# Shaping an antibody Fv against an antibiotic biosynthesis monooxygenase

The binder covers a patch made of the end of a helix, the loop that follows it, and neighbouring strands and loops. The surface mixes arginines and glutamates with exposed prolines, and belongs to an antibiotic biosynthesis monooxygenase from an Alphaproteobacteria bacterium.

Target sequence: MGGEPMLIVTGEIEIDPAAAEALRAAALPMMEATAREPGCRFYRFYQDVGRPGVFRVYEEWESQADLDAHMTTPHMAEWRRALGEIGVRRRQVRILSGATVREL

Starting Fv: VH: EVQLVESGGGLVQPGGSLRLSCAASGFTFSEYLFHWVRQAPGKGLEWVAYINLEFDSTSYADSVKGRFTISADTSKNTAYLQMNSLRAEDTAVYYCARGLRYRKFVFGYWGQGTLVTVSS VL: DIQMTQSPSSLSASVGDRVTITCRASQSISNALAWYQQKPGKAPKLLIYSASKLQSGVPSRFSGSRSGTDFTLTISSLQPEDFATYYCQQIYYSSPTLTFGQGTKVEIK

Co-folded model of the target and the binder:
Amino acid sequence: MGGEPMLIVTGEIEIDPAAAEALRAAALPMMEATAREPGCRFYRFYQDVGRPGVFRVYEEWESQADLDAHMTTPHMAEWRRALGEIGVRRRQVRILSGATVREL
Amino acid sequence: EVQLVESGGGLVQPGGSLRLSCAASGFTFSEYLFHWVRQAPGKGLEWVAYINLEFDSTSYADSVKGRFTISADTSKNTAYLQMNSLRAEDTAVYYCARGLRYRKFVFGYWGQGTLVTVSS
Amino acid sequence: DIQMTQSPSSLSASVGDRVTITCRASQSISNALAWYQQKPGKAPKLLIYSASKLQSGVPSRFSGSRSGTDFTLTISSLQPEDFATYYCQQIYYSSPTLTFGQGTKVEIK
Repeated sequence: MGGEPMLIVTGEIEIDPAAAEALRAAALPMMEATAREPGCRFYRFYQDVGRPGVFRVYEEWESQADLDAHMTTPHMAEWRRALGEIGVRRRQVRILSGATVREL
Repeated sequence: EVQLVESGGGLVQPGGSLRLSCAASGFTFSEYLFHWVRQAPGKGLEWVAYINLEFDSTSYADSVKGRFTISADTSKNTAYLQMNSLRAEDTAVYYCARGLRYRKFVFGYWGQGTLVTVSS
Repeated sequence: DIQMTQSPSSLSASVGDRVTITCRASQSISNALAWYQQKPGKAPKLLIYSASKLQSGVPSRFSGSRSGTDFTLTISSLQPEDFATYYCQQIYYSSPTLTFGQGTKVEIK
């Protein structure tokens, strides 16, 4: 478990700070539904402490196949729709592969 | 070590109420989902409810909606199942279960169970 | 709700036999399926999660597989301690409930 490769997905989404509560309301059910997916190890949004309209997602997936399946889920589709209504100013999300895990 | 200890089972009349407790130890309580699963005598397993402490959400089986309430007290590391309007078909051993660290809906840890008997 | 139809309801086998137990989901659930073992008077014990991943401490004679909506638990060489009832459970993300199959009792001769 601990030393096996996994995928890390992380990046930023920037919105109007006034819409932060709308994003939070959409993100909570997204996080819970994603946590139920078989290959999801971790999935959470964090708000930037110095930029209240900027949120970082951090995700850990066991395989590319699990991440591919995630992209086609109904809750991912609903998340995309919610972001469209909120209005995304900037989005940069990356997949990091080849990582191994060790504890400090 | 992870421990889950149920208590509060007993004999109760139809229409009565009972509160079950699941005392947890050996892990960070607020990071997990807690489930109640019941098993009527001689029957299979039936999931009853969960509470997700990370996202502050609950879910219930249709058979218990409106009658049972799952809750938790993080200061006591204890989950609860309040059972109201009890019926004979609620008679079962009730298990508390916790998810795995990375698969929180998979029931990796179980308590010993507590028997609830609903009978006149 | 997603129904899990488990078969057979019971079976008898000899020590050393290969035993298979199946669950069929009423709709696609991806790999969102777990298998549990329960001995009389005891709480269930997790064997398999994500359809095919073996839980730590579970003997390698246990394995799980998926074909579409059909899921199989296999015991490659039945041992005396494997006398128990086995349950599948779906945990699919779009289901409001976490449905168990009705169980399979394995009896050893």

Numbering is sequential along each chain, not an antibody scheme. Binder residues are labelled heavy or light, and all others are the target's. Every structure and every effect on binding described here is computed, not measured.

At the start, heavy Tyr50 and heavy Ser57 hydrogen-bond to Glu32, heavy Glu54 pairs with Arg44, and heavy Phe55 rests against Met31, Glu32 and Arg44. The third heavy loop reaches Arg36, Pro38, Arg41 and Glu62, while the light chain spans Arg36 to Pro38, Glu62, and Thr73 to His75. Each trial modifies the best design so far and is compared with it.

## Around the target's Arg36 to Arg41 segment

Trial 1 introduces heavy Y102K/light Y93F, classed as strongly affinity-reducing in the prediction. Heavy Tyr102 originally lies against Arg41, and light Tyr93 against Arg36, Glu37, Thr73, Pro74 and His75. The variant cannot be placed reliably, so its contacts are unknown. A lysine beside Arg41 could be repelled, but light position 93 also loses its hydroxyl. The starting design stays.

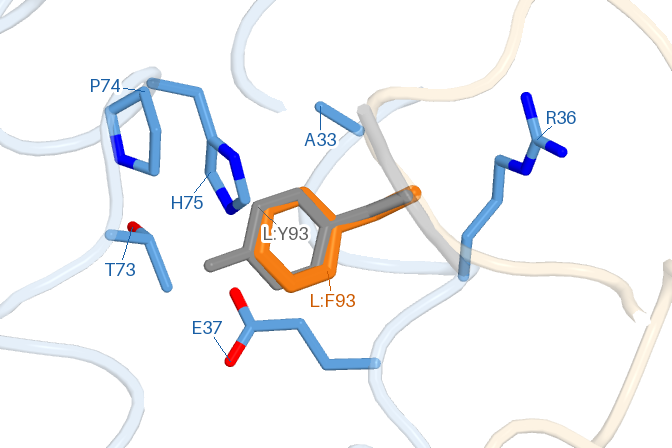
Light Y93F near target Arg36, Glu37 and Thr73 to His75, with the old side chain gray, the new one orange and the target blue. Only one of the repeated predictions is pictured each time, with dashes for its possible hydrogen bonds; some don't hold up in repeat predictions, and the text doesn't count them.

Trial 2 tests light A32S/S50N, and the predicted outcome is a gain of affinity. Light Asn50 keeps the serine's hydrogen bond to the Pro38 backbone and also packs against that residue, while heavy Arg103 stops doing so. Light position 32 only grazes Pro38 in either form. The longer amide may fit the loop more closely, though its effect is not isolated. Both substitutions are kept.

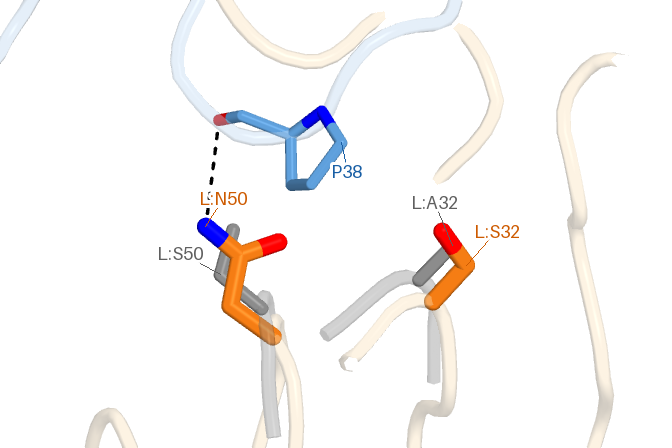
Light S50N and A32S beside target Pro38.

If the binder takes on heavy L33V/F105W, as in trial 3, its engagement is expected to be enhanced. Heavy Trp105 lies against Arg36 as the phenylalanine did, and heavy position 33 has no lasting contact before or after. An indole offers arginine a broader, more electron-rich face, a plausible benefit, although the valine could act indirectly. Both carry forward.

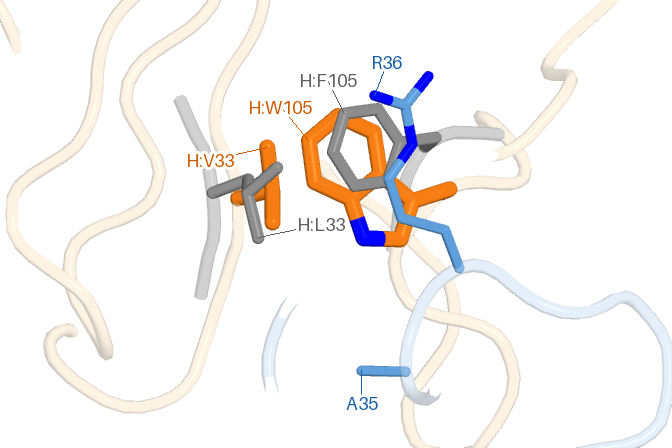
Heavy F105W and L33V, with target Ala35 and Arg36.

Trial 4, heavy R103S/light S30T/light I91L, is predicted to be affinity-enhancing. Heavy Arg103 forms a salt bridge with Glu62 but also sits near the positive Arg41, and serine gives up both interactions. Light positions 30 and 91 still just brush Pro38 and Arg36, respectively, while light Tyr93 trades contact with Pro74 for Glu37. Relief of repulsion may outweigh the lost salt bridge. All three substitutions join the best design so far.

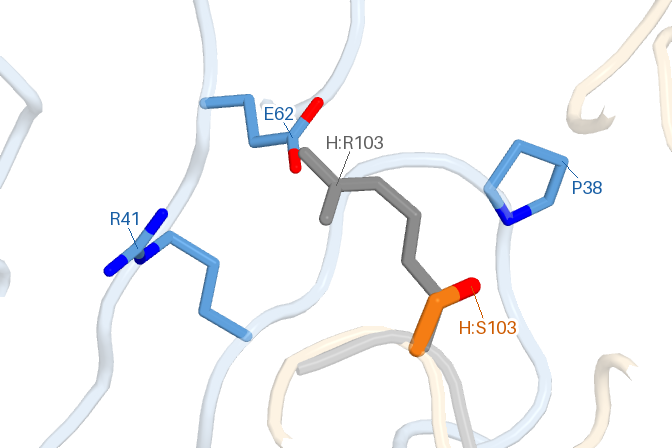
Heavy R103S with target Pro38, Arg41 and Glu62.

## The heavy chain at target Glu32 and Arg41

For trial 5, heavy S57A/heavy Y102K/light L91F, the prediction is a large loss of affinity. Heavy Ala57 cannot make the serine's hydrogen bond to Glu32. Heavy Lys102 still lies against Arg41, but brings a like charge with it. Light Phe91 remains marginal at Arg36, and light Tyr93 shifts from Glu37 back to Pro74. Both the missing bond and the repulsion could contribute, and the variant is dropped.

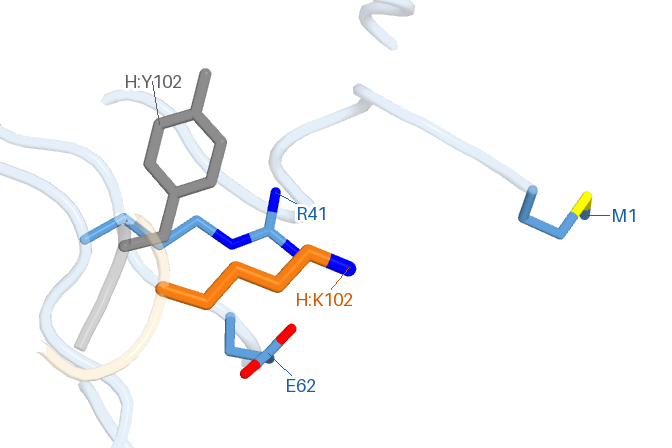
Heavy Y102K with target Met1, Arg41 and Glu62.

With heavy Y102G/light L98I in trial 6, modelled engagement is impaired. Heavy Gly102 only skims Cys40 and Arg41, and light Ile98 loses the leucine's faint contact with Arg36. No charge is added here, so the loss may reflect the missing ring against Arg41, or a more flexible loop. Neither substitution is kept.

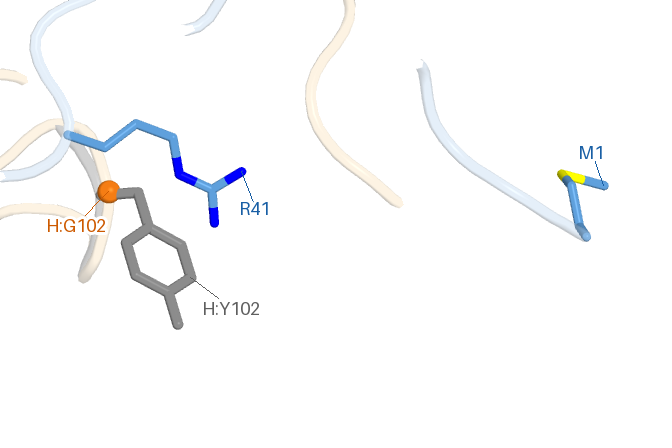
Heavy Y102G with target Met1 and Arg41.

Trial 7 brings heavy F55E/light Y92F, an affinity-reducing pair by prediction. Heavy Glu55 retains contact with Met31 and Glu32 and adds a salt bridge to Arg44. Light Phe92 preserves the backbone hydrogen bond to Arg36, and light Tyr93 picks up Pro74. Despite these additions the pair is discarded, perhaps because a carboxylate suits greasy Met31 and acidic Glu32 less well than a phenyl ring does.

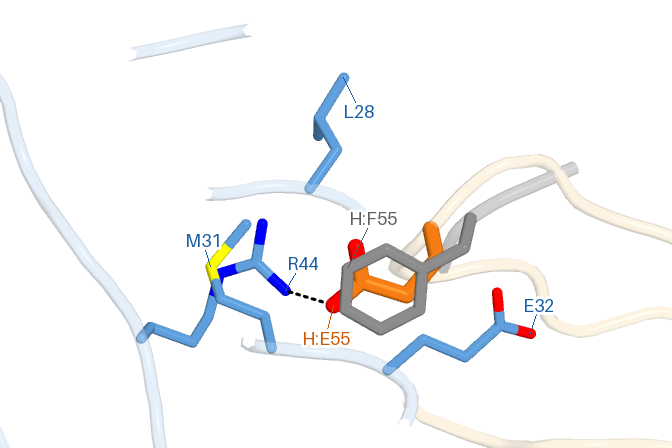
Heavy F55E among target Leu28, Met31, Glu32 and Arg44.

## The light chain along target Arg36, Pro38 and His75

Trial 8 combines heavy W105R/light S32A/light Y93W. Its predicted outcome is a steep loss of affinity, with no trustworthy binding position. Arginine replaces the heavy-chain ring that lay against the positive Arg36, a bulkier ring replaces light Tyr93, and light position 32, near Pro38, reverts to alanine. Repulsion and crowding are both possible causes. The best design so far stands.

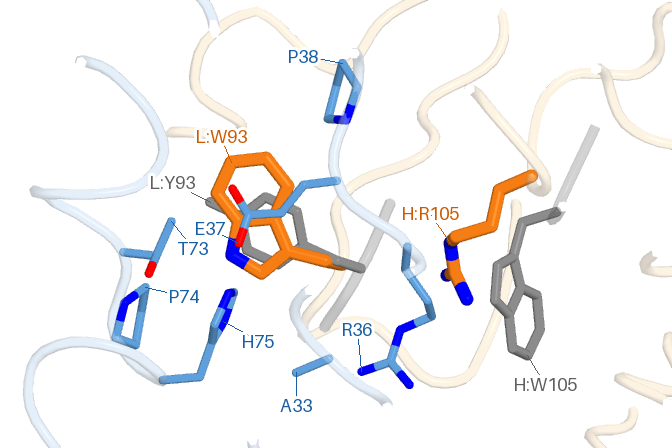
Light Y93W and heavy W105R, with target Ala33, Arg36 to Pro38 and Thr73 to His75.

Given light T30V/Y49G in trial 9, the binder is expected to engage less well. Light Val30 loses the threonine's slight touch on Pro38, and light position 49, in the framework, has no persistent contact either way. These contacts explain little, though removing a framework ring might loosen the neighbouring loops. The pair is set aside.

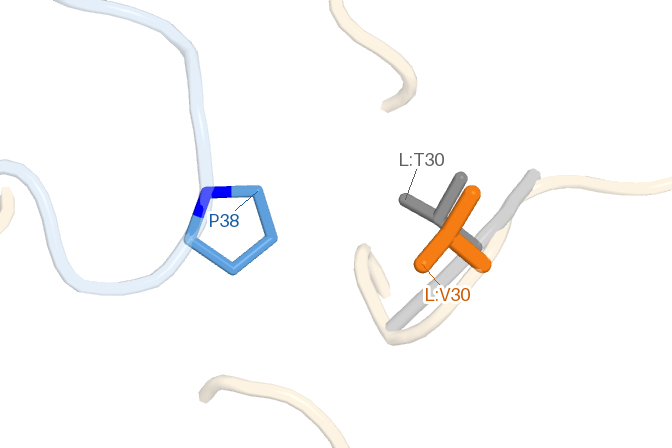
Light T30V near target Pro38.

Trial 10, light Y93K/S95R, is predicted to be strongly affinity-reducing. Before the change, light Tyr93 covers Arg36, Glu37, Thr73 and His75, and light Ser95 makes a backbone hydrogen bond to Arg36. Afterwards no dependable complex emerges. Losing the ring while adding positive charges around an arginine is a likely explanation, and neither change is retained.

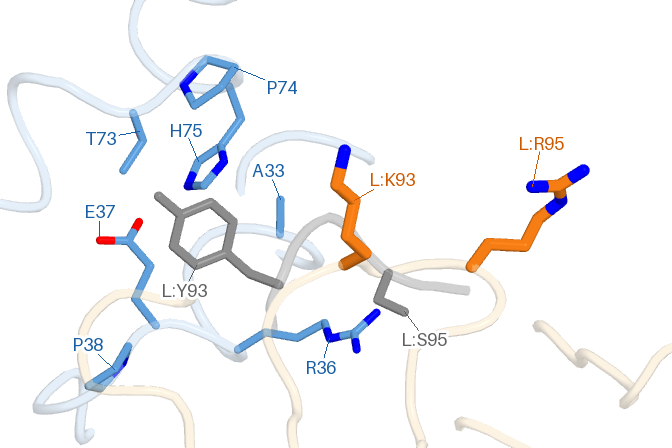
Light Y93K and S95R laid onto the earlier design's pose, with target Ala33, Arg36 to Pro38 and Thr73 to His75.

For light S32G/S95A in trial 11, the prediction is essentially no change in affinity. Light Gly32 grazes Pro38 as the serine did, light Ala95 keeps the backbone bond to Arg36, and heavy Asn52 gains a hydrogen bond to Glu32. Neither serine hydroxyl appears essential, which makes sense at light position 95, where the bond is a backbone one. With no clear gain, both serines stay.

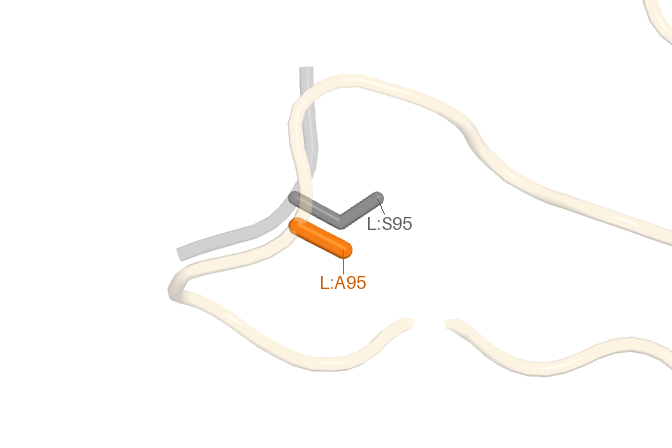
Light S95A, with no target residue close enough to be drawn.

If the binder takes on light T30D/Y93F, in trial 12, its predicted engagement is impaired. Light Asp30 no longer brushes Pro38. Light Phe93 keeps the tyrosine's contacts and adds Pro74 and a backbone bond to Arg36, while heavy Asn52 bonds to Glu32. The contacts do not account for the decline, which could come from the new charge or the missing hydroxyl. The pair is dropped.

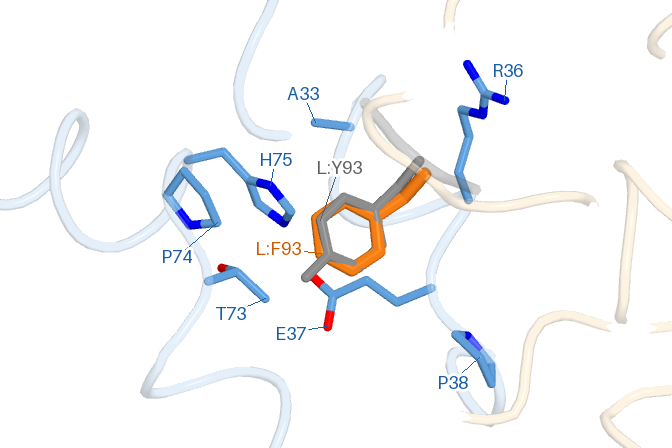
Light Y93F with target Ala33, Arg36 to Pro38 and Thr73 to His75.

Trial 13 makes light N31K/S32F/Y49F, computed to be sharply affinity-reducing. Light Lys31 keeps the asparagine's contact with Pro38 and reaches Asp66 for a salt bridge. Light Phe32 now presses on Pro38, light Phe49 stays clear of the target, and light Tyr93 gains a backbone bond to Arg36. The added contacts do not explain the loss. One possibility is that a ring crowds a position where serine and glycine fit. None of these changes is adopted.

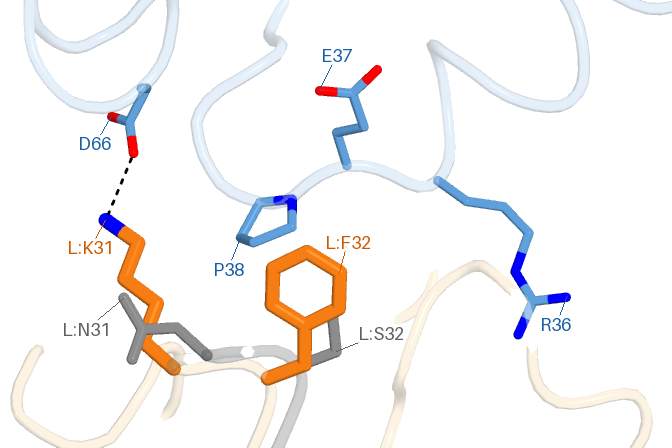
Light N31K and S32F, with target Arg36 to Pro38 and Asp66.

## The second heavy loop and third light loop

Trial 14 tests heavy S57T/heavy Y102F/light Y92L, with a predicted loss of affinity. Heavy Thr57 keeps the hydrogen bond to Glu32 and adds packing there, heavy Phe102 still lies against Arg41, and light Leu92 retains the backbone bond to Arg36. Heavy Asn52 and light Tyr93 also gain bonds to Glu32 and Arg36, respectively. No lost contact explains the result, so the tyrosines may contribute in subtler ways. The variant is not kept.

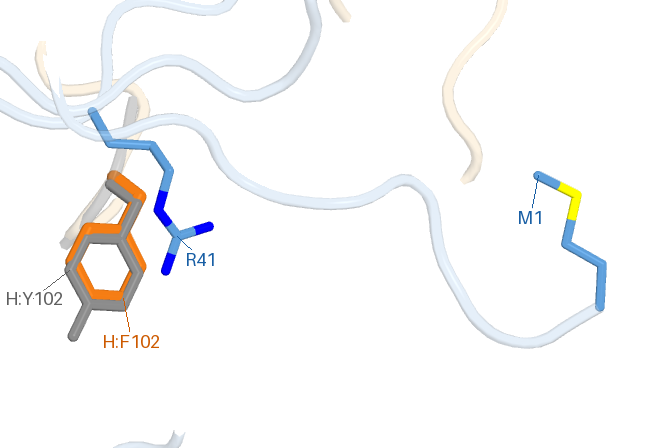
Heavy Y102F with target Met1 and Arg41.

With heavy F55W/light Y49H/light Y93R in trial 15, engagement is expected to be severely impaired, and the binder has no reliable placement. The changes enlarge the ring against Met31 and Glu32, alter a framework position that makes no stable contact, and put arginine where a ring met Arg36. That last change echoes trial 10, but cannot be singled out. All three are discarded.

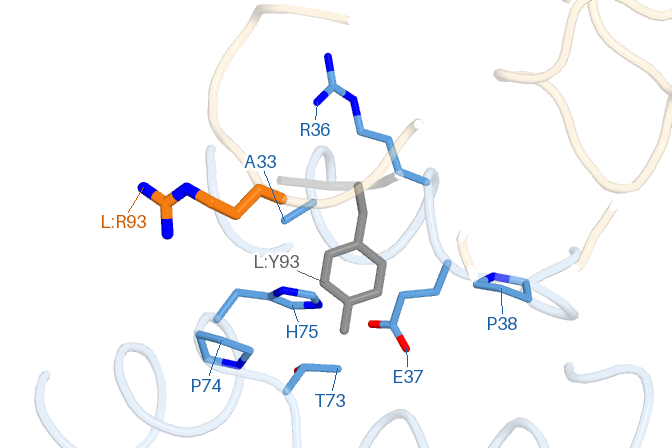
Light Y93R with target Ala33, Arg36 to Pro38 and Thr73 to His75.

Trial 16, heavy F55A/light Y92L, is affinity-reducing according to the prediction. Heavy Ala55 still touches Glu32 but no longer reaches Met31, while light Leu92 keeps its backbone bond to Arg36. Heavy Asn52 bonds to Glu32, and light Tyr93 adds Pro74 and a backbone bond to Arg36. Uncovering the methionine may be costly, though the leucine also appears in trial 14's loss. The best design so far is unchanged.

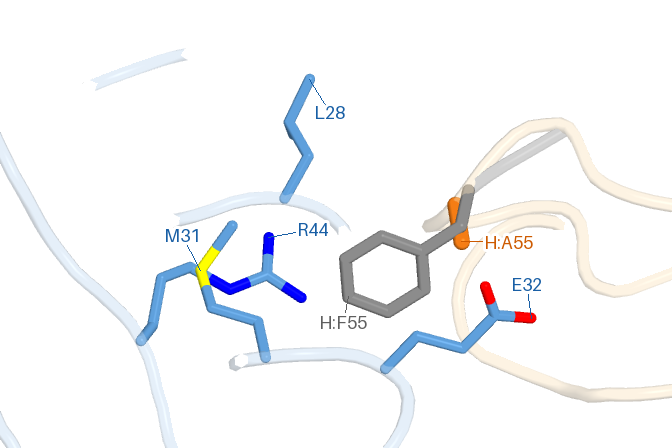
Heavy F55A with target Leu28, Met31, Glu32 and Arg44.

For trial 17, heavy Y50D/light L91I/light S95T, the predicted outcome is a loss of affinity. Heavy Tyr50 by now only grazes Arg36, and aspartate loses even that. Light Ile91 stays at the fringe of Arg36, and light Thr95 preserves the backbone bond to it. The contacts barely change, so a lost supporting ring or altered loop shape is only a guess. These substitutions are left out.

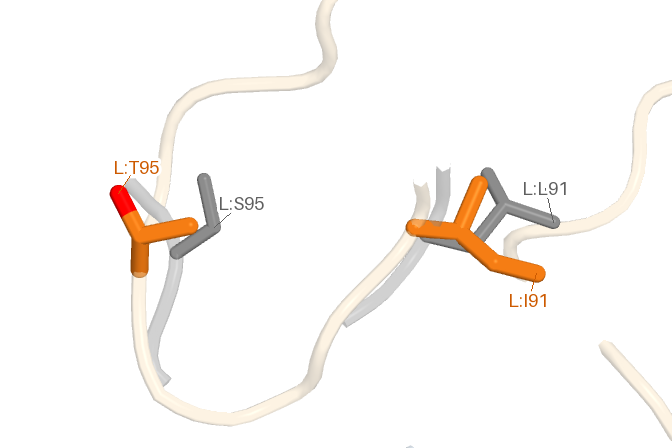
Light S95T and L91I, with no target residue near enough to be drawn.

## The whole interface

The best design overall comes from trial 4 and carries heavy L33V/R103S/F105W and light S30T/A32S/S50N/I91L. Its predicted binding is far better than the starting design's, and its interface is modelled with confidence.

Final Fv: VH: EVQLVESGGGLVQPGGSLRLSCAASGFTFSEYVFHWVRQAPGKGLEWVAYINLEFDSTSYADSVKGRFTISADTSKNTAYLQMNSLRAEDTAVYYCARGLRYSKWVFGYWGQGTLVTVSS VL: DIQMTQSPSSLSASVGDRVTITCRASQSITNSLAWYQQKPGKAPKLLIYNASKLQSGVPSRFSGSRSGTDFTLTISSLQPEDFATYYCQQLYYSSPTLTFGQGTKVEIK

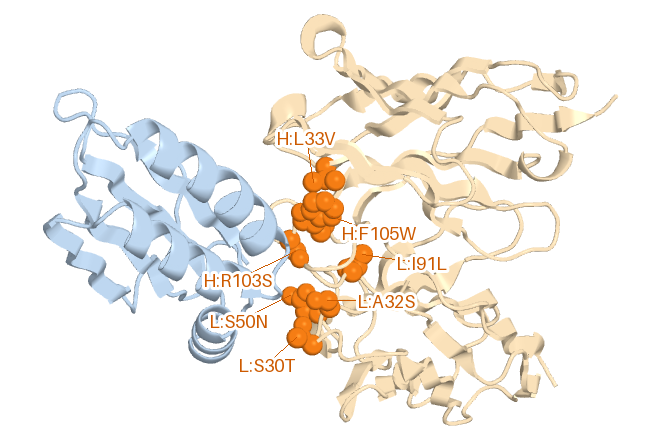
The final complex, with the target pale blue, the binder pale orange and side chains that differ from the start as orange spheres.

## What this target wants from a binder

The predictions favor aromatic side chains against the target's exposed arginines and nonpolar surface: heavy Trp105 on Arg36, heavy Tyr102 on Arg41, heavy Phe55 on Met31 and Glu32, and light Tyr93 across Arg36, Glu37, Thr73 and His75. Every variant that replaces one of these rings fares worse, although always alongside other substitutions.

Around the rings, the favored design pairs heavy Glu54 with Arg44, heavy Arg101 with target Glu103, and light Lys53 with Glu62. Heavy Ser57 offers Glu32 a small hydrogen-bond donor, and light Asn31 and light Asn50 fit against Pro38. Light positions 92 and 95 hold Arg36 through backbone bonds. The predictions nonetheless favor tyrosine at the first and serine or alanine at the second, along with a small residue at light position 32.

They disfavor positive side chains near Arg36 and Arg41, at heavy positions 102, 103 and 105 and light positions 93 and 95. They also give no reason to chase salt bridges for their own sake: variants that gain one with Arg44 or Asp66 are predicted to bind less well, while the variant that gives up heavy Arg103's bridge to Glu62 is predicted to bind better.